The target is a transcriptional regulator from Alphaproteobacteria.

Target sequence: MPTNPEYVDWIVDQLSDFADVTTKRLFGGHAVLKDNLNFGLIFDDELYLKADEQNLQRFKSADSQQFTYQKADKTIYVSFWTVPETVIEDIDEFALWAHDAYDAALRAKKPKKKSKSK

Starting minibinder: HLSEDELFDYVHYAIEQGQKSDDFPEKMSELVKEVAKISLKVLFLAFFLFLIYASADEADEFLANPENRKLLAKARAYAGYKGDDQ

Computed backbone of the complex, before any changes:
């Protein structure tokens, strides 16, 4: 197994104040979902959360790393960033990061329309 | 012909924009059909990114199409063939 199942269980438990999240296997990792929407990734016993311009600053301040896909001479950056273990260990702070990551995932699904109707 | 580097950039951009569309599964079906003619490496990237960005409902709709399941099987076989740590 590429990811330790105990790590996945720990992340789900630590998110319990935010939501009853689910996980789905990916190639070599797991997606973390709320209401069928992926807002987190687990690869190599590391959690990444969805970020956009609204919540990115906390990741940069924590010296978090952006998730990347590597090929021979090119790196492709995906809009998910590592979460410090100190944040994960604090259930209340983790819930705030998770809430904002879920909101970033919601924003990513919405087209930017001038009408604002939904 | 797009170079492989250009195809990587296109696929990444197309999926990031496609996730905003009501027709993401249809856009993805068109994308993987063309990519599969060019590069299995890029096809794997396309499925990897799609599964990251798609909702569960969008993934289900996409995989209801047997042609997409066939292409996914090709991408999985490529990834297993090229796997570094098994």
């Amino acid at each position: 197994m590429p990811t330790n199942p105990e790590y996945v269980d720990w992340i789900v438990d630590q998110l319990s104040d935010f939501a009853d999240v689910t996980t789905k296997r990916l190639f070599g990792g797991h997606a973390v979902l709320k209401d069928n929407l992926n807002f987190g990734l687990i690869f190599d016993d590391e959690l990444y959360l969805k970020a956009d311009e609204q919540n990115l600053q906390r990741f940069k301040s924590a010296d978090s790393q952006q998730f990347t896909y590597q090929k021979a001479d090119k790196t492709i950056y995906v809009s998910f960033w590592t979460v410090p273990e100190t944040v994960i260990e604090d259930i209340d702070e983790f819930a705030l990061w998770a809430h904002d990551a879920y909101d970033a995932a919601l924003r990513a699904k919405k087209p930017k329309k001038k009408s604002k109707s939904k | 012909h797009l170079s492989e580097d250009e195809l990587f950039d296109y696929v990444h951009y197309a999926i990031e924009q496609g996730q905003k569309s009501d027709d993401f599964p249809e856009k993805m079906s068109e994308l993987v059909k063309e990519v599969a003619k060019i590069s299995l490496k890029v096809l794997f990237l396309a499925f990897f990114l799609f599964l990251i960005y798609a909702s569960a409902d969008e993934a289900d709709e996409f995989l209801a199409n047997p042609e997409n399941r066939k292409l996914l099987a090709k991408a999985r076989a490529y990834a297993g063939y090229k796997g570094d740590d098994q």

All structures and changes in binding described here are computational predictions, and none was checked by measurement.

## Step 1: D57→E and E58→R

D57→E with E58→R was predicted to be severely damaging. In the binder's fourth helix, D57 had only grazed target N36, while E58 formed a salt bridge with target K109. Arginine could have turned that attraction into repulsion, but the variant could not be placed reliably on the target, leaving its contacts unknown.

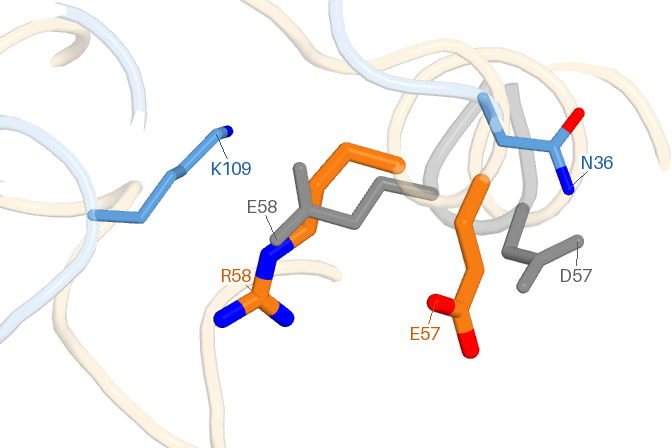
D57→E and E58→R overlaid on the earlier pose near N36 and K109, with old side chains gray, new ones orange and target residues blue. Dashes in these pictures mark polar contacts in a single prediction; the text goes by what most predictions agree on, which may be fewer bonds.

## Step 2: L45→F and Y53→H

L45→F and Y53→H, both in helix 3, improved predicted binding and became the running best. L45 had packed against target Y69, and the larger phenylalanine also reached target I76, plausibly covering more hydrophobic surface. H53 kept the backbone hydrogen bond to target K109, while binder L51 gained contact with target L26. Neither edit was tested alone.

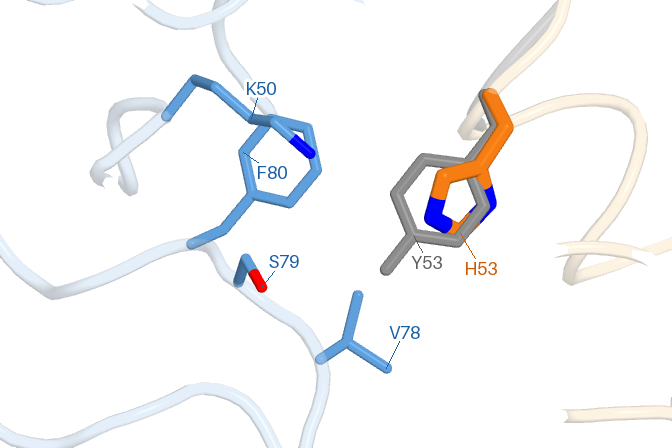
Y53→H with target K50, V78, S79 and F80.

## Step 3: F44→M and E58→P

Predicted binding fell sharply with F44→M and E58→P. Methionine still lay against target F27, but proline, which is uncharged and tends to disrupt helices, gave up the salt bridge to target K109. Binder Q19 and K20 also lost their hydrogen bonds to target K109 and A108, suggesting that this whole patch had loosened.

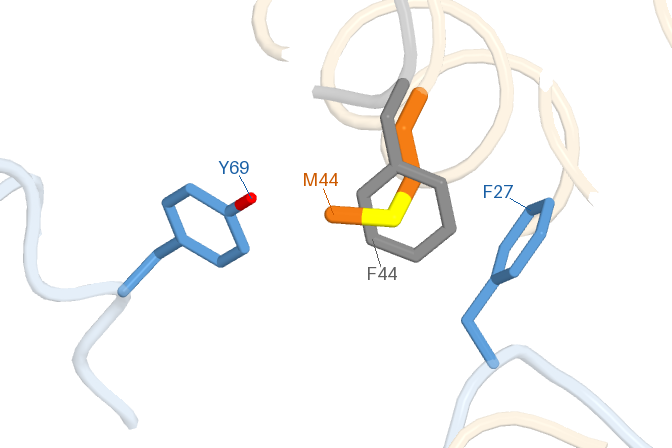
F44→M beside target F27 and Y69.

## Step 4: Q19→S and L72→G

Q19→S and L72→G greatly reduced predicted binding. In helix 1, serine preserved the backbone hydrogen bond to target K109. In helix 5, glycine lost most of leucine's contact with target F27 and may have destabilized the helix. New packing by binder I52 and S55, on target V78 and N36 respectively, did not compensate.

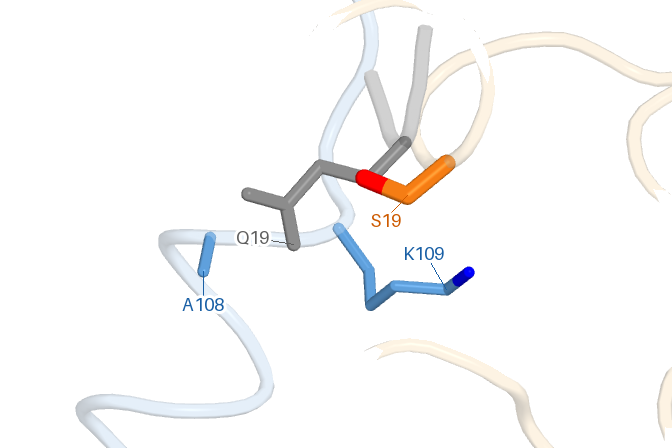
Q19→S beside target A108 and K109.

## Step 5: L51→F and L72→V

Combining L51→F with L72→V was predicted to be damaging. Both new side chains still met target F27, but position 51 no longer reached target L26. A rigid ring may fit between those residues less well than leucine, though valine's weaker preference for helices could also have mattered.

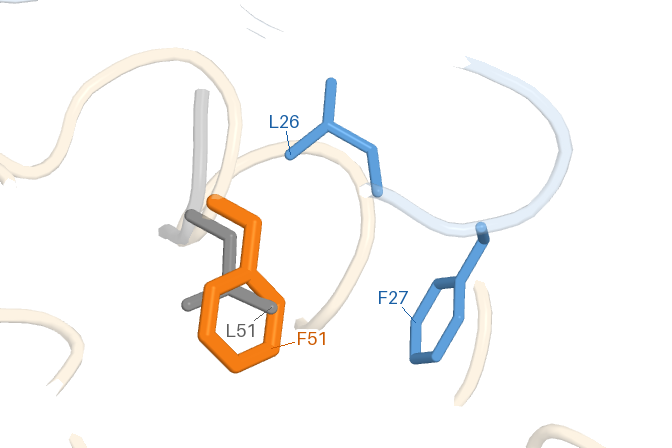
L51→F with target L26 and F27.

## Step 6: F44→M and D85→L

F44→M, this time with D85→L, reduced predicted binding. M44 only brushed target F27 and Y69, and binder L51 lost contact with F27. In the binder's tail, leucine gave up D85's faint contact with target R25. The recurrence of F44→M in a weaker design suggests that this aromatic patch prefers a ring.

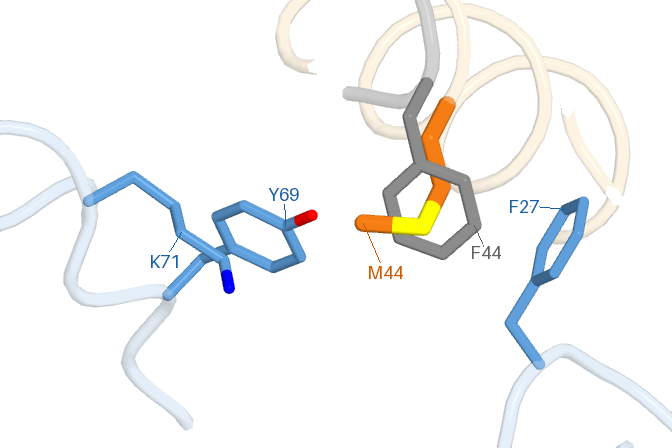
F44→M among target F27, Y69 and K71.

## Step 7: F44→R and R76→Y

With F44→R and R76→Y, predicted binding declined. Both positions packed against target F27 before and after, yet binder L51 lost its contact with that ring, as it had whenever F44 was replaced. F44 may therefore help organize the surrounding hydrophobic cluster, a role poorly suited to charged arginine.

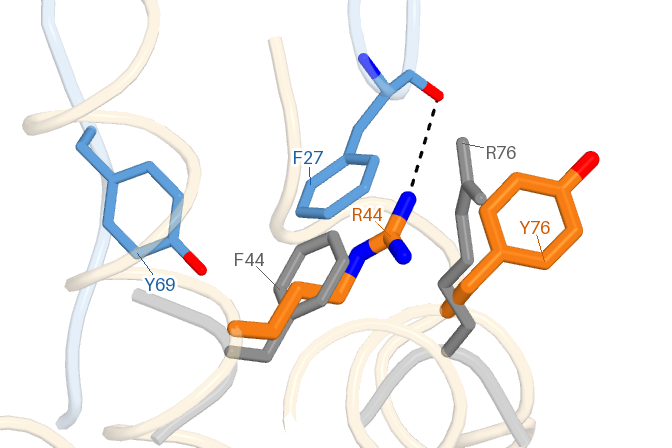
F44→R and R76→Y near target F27 and Y69.

## Step 8: A56→V and L72→E

A56→V and L72→E were predicted to be tolerated, with binding about unchanged, and were not carried forward. Valine retained alanine's packing and backbone-to-backbone hydrogen bond with target N36. Glutamate scarcely reached target F27, and binder F8 lost contact with target I76. Close packing from position 72 thus appeared dispensable, at least in this pairing.

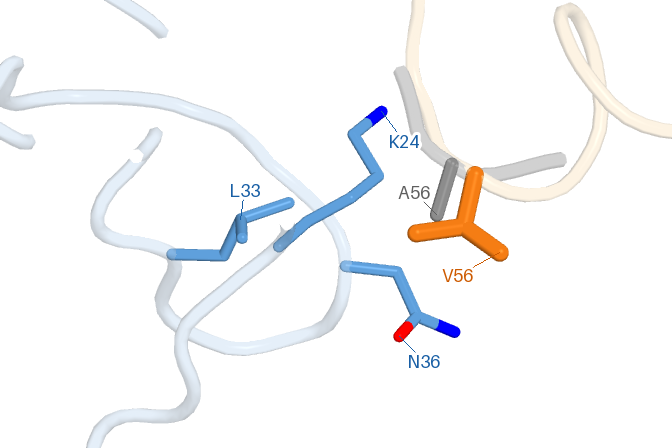
A56→V with target K24, L33 and N36.

## Step 9: K20→W and Y81→K

A large drop in predicted binding followed K20→W and Y81→K. Tryptophan spread along target residues R107 to P111, but lacked K20's hydrogen bond to the backbone of target A108. Binder Y81 had packed against target F27 and G28 and hydrogen-bonded to their backbone, whereas lysine made no lasting contact. Broader packing apparently could not replace these specific interactions.

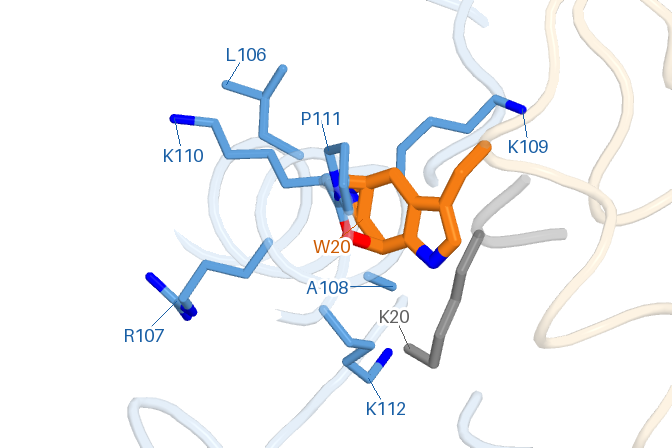
K20→W along the target stretch from L106 to K112.

## Step 10: F24→E, H53→Y and A56→R

Together, F24→E, H53→Y and A56→R were predicted to be highly damaging. Binder F24 had lightly touched target K109, H53 had bonded to it through the backbone, and A56 had rested against target N36. The variant had no dependable bound arrangement, so the cause remains open. Tyrosine had been accommodated at position 53 in the starting design, casting more suspicion on the new charges.

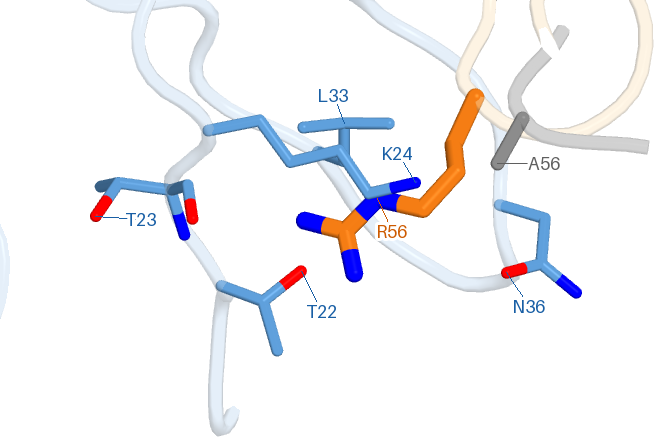
A56→R overlaid on the earlier pose, with target T22, T23, K24, L33 and N36.

## Step 11: H12→K and K41→D

H12→K with K41→D was predicted to be advantageous and became the running best. K12 packed against target I76, as histidine had. Binder K41, in helix 3, had lacked a stable partner, but aspartate packed against target K71 and formed a salt bridge with it. That charge pairing is the likelier explanation, although it was not tested separately.

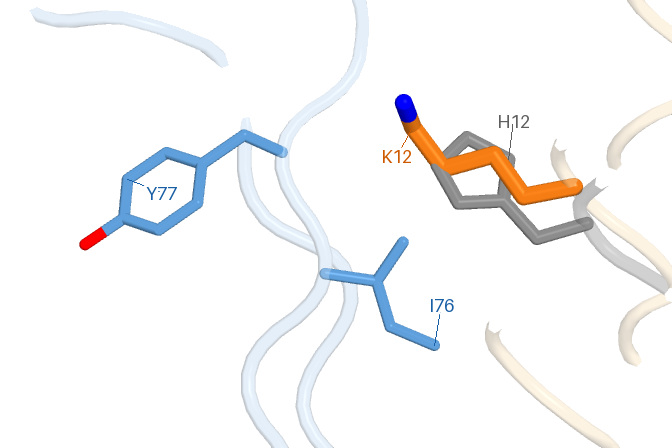
H12→K beside target I76 and Y77.

## Step 12: Q19→K and F47→L

Predicted binding was much reduced by Q19→K and F47→L. K19 kept the backbone hydrogen bond to target K109, but lost glutamine's packing on target A108 and brought a positive charge near target K50. Repulsion may have outweighed the closer contact that L47 made with target F27. Binder L49 also lost contact with target V78, while D57 gained a hold on target N36.

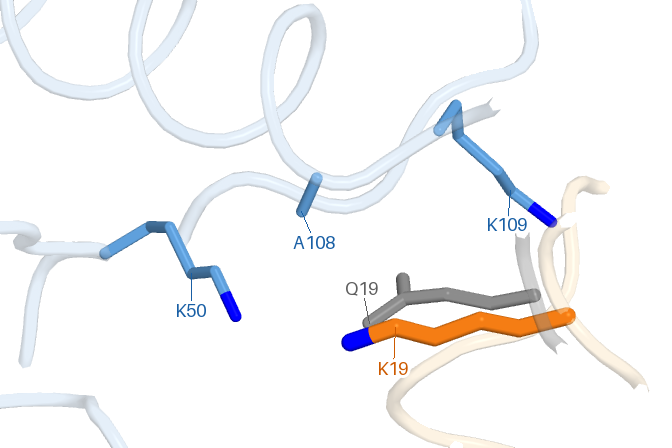
Q19→K near target K50, A108 and K109.

## Step 13: L51→M, A56→L and A59→Q

L51→M, A56→L and A59→Q improved predicted binding, and all were carried into the new running best. Methionine maintained the packing on target L26 and F27. L56 kept alanine's interactions with target N36 and extended to K24 and L33. Q59 hydrogen-bonded to target K24, where alanine had offered no steady contact. The longer side chains in helix 4 plausibly engaged underused surface together.

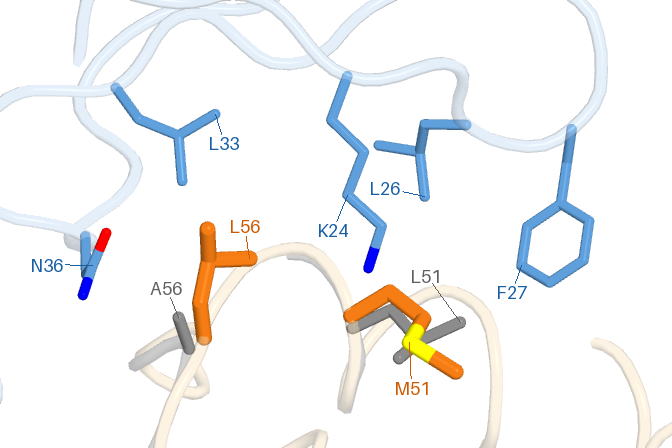
A56→L and L51→M with target K24, L26, F27, L33 and N36.

## Step 14: K20→F and L56→F

The pair K20→F and L56→F was predicted to be strongly damaging. F56 retained all of leucine's partners. F20 packed against target A108, but lost the hydrogen bond to its backbone and the packing on target K109, and binder Q19 lost its bond to K109 too. As with tryptophan, a ring seemed a poor substitute for lysine's hydrogen-bonding tip.

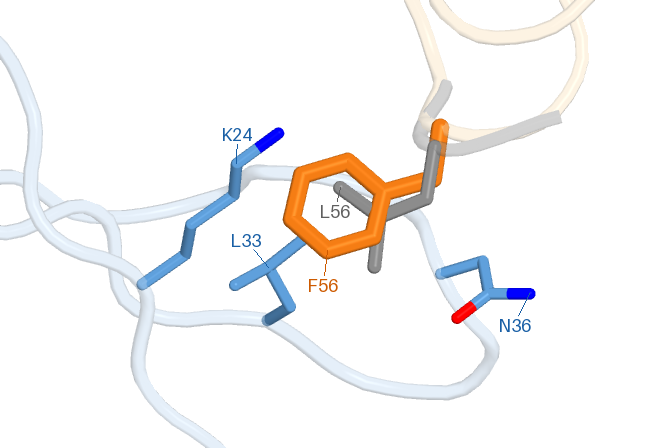
L56→F beside target K24, L33 and N36.

## Step 15: E58→L, D84→E and D85→E

E58→L, D84→E and D85→E cut predicted binding substantially. Leucine removed the salt bridge to target K109, and binder Q19 and K20 lost their hydrogen bonds, echoing the proline variant. In the tail, position 84 remained unengaged and position 85 left target M1. Despite new contacts from binder I52 and H53, the pattern suggests that E58 steadies the patch around K109.

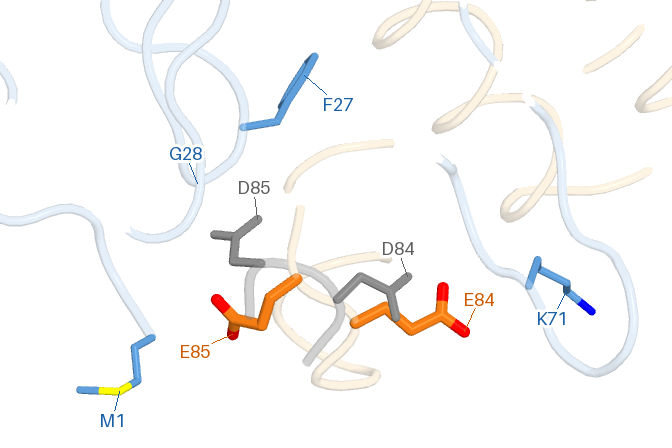
D84→E and D85→E with target M1, F27, G28 and K71.

## Step 16: F45→I and S55→V

Predicted binding suffered heavily with F45→I and S55→V. Binder F45 had spanned target Y69 and I76, while S55, in a loop, had skimmed target N36, L37 and K109. No trustworthy complex emerged for the variant. Isoleucine may have covered less surface, or valine may have strained the loop, but there were no new contacts to settle the question.

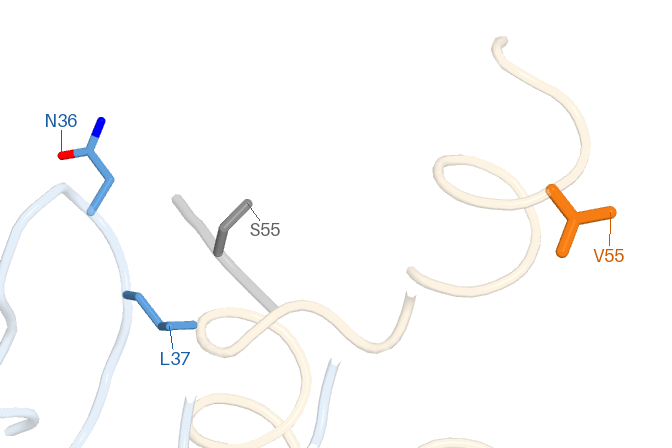
S55→V overlaid on the earlier pose beside target N36 and L37.

## Step 17: Q19→A and R76→Y

Q19→A alongside R76→Y lowered predicted binding. Alanine made only glancing contact with target A108 and K109, losing glutamine's packing and backbone hydrogen bond. Y76 lay against target F27 as arginine had, but binder M51 lost F27 and L56 lost target K24. R76→Y had also accompanied weaker predicted binding in step 7, so either edit could be responsible.

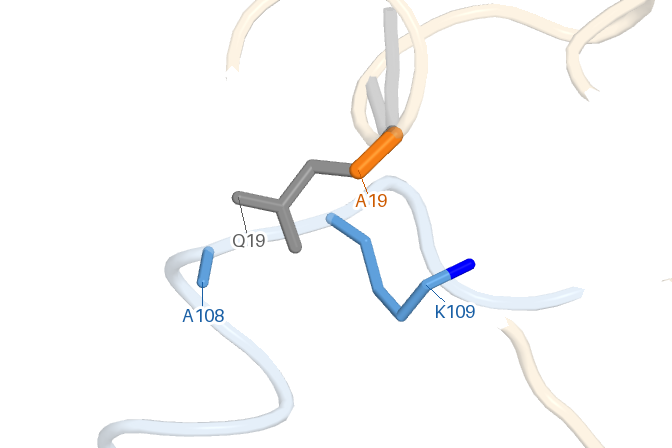
Q19→A next to target A108 and K109.

## Step 18: F45→Y and L56→I

F45→Y and L56→I were predicted to be damaging. Tyrosine still packed on target Y69 and I76, and isoleucine kept the interactions with target K24, L33 and N36. Binder F48 lost contact with target Y69, while I52 gained target V78. These small shifts do not clearly explain the decline.

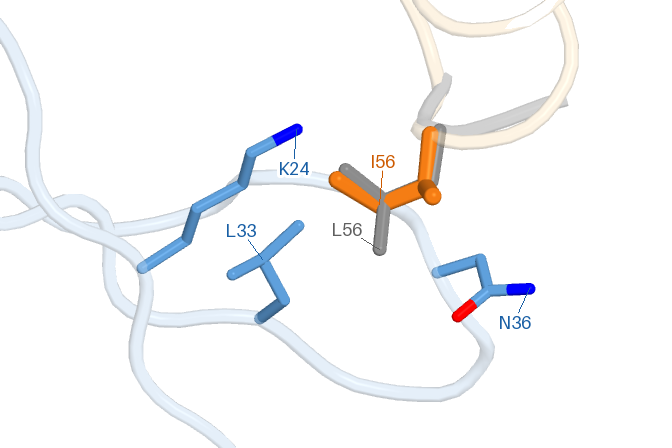
L56→I with target K24, L33 and N36.

## What the predictions favor

The best design overall came from step 13, with predicted binding greatly improved over the start and a confidently modelled interface. It carried H12→K, K41→D, L45→F, L51→M, Y53→H, A56→L and A59→Q.

Final sequence: HLSEDELFDYVKYAIEQGQKSDDFPEKMSELVKEVAKISLDVLFFAFFLFMIHASLDEQDEFLANPENRKLLAKARAYAGYKGDDQ

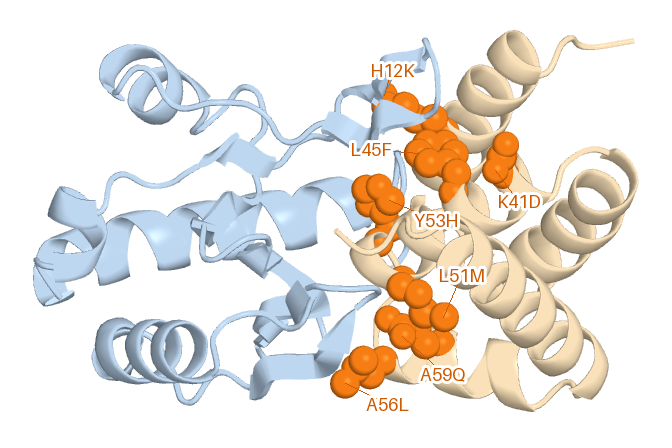
The final complex, with the target pale blue, the binder pale orange and side chains that differ from the start as orange spheres.

The predictions favor a hydrophobic center on helix 3. Phenylalanines at binder positions 44, 45 and 48 cover target F27, F43, F67, Y69 and I76, while M51 and I52 supply nonaromatic packing around target L26. Leucine at 56 suits target K24, L33 and N36, with a hydrogen-bonding glutamine at 59 beside it.

Around that center, the models favor acids facing the target's lysines: binder D9 with K74, D41 with K71 and E58 with K109. Binder Q19 and K20 hold target A108 and K109 through hydrogen bonds, helped by the backbone of H53.

Since edits were always combined, the cautions are inferences. The predictions argue against removing the acid at 58, putting a ring at 20, shortening Q19 or making it positive near target K50, and replacing the phenylalanines at 44 and 45.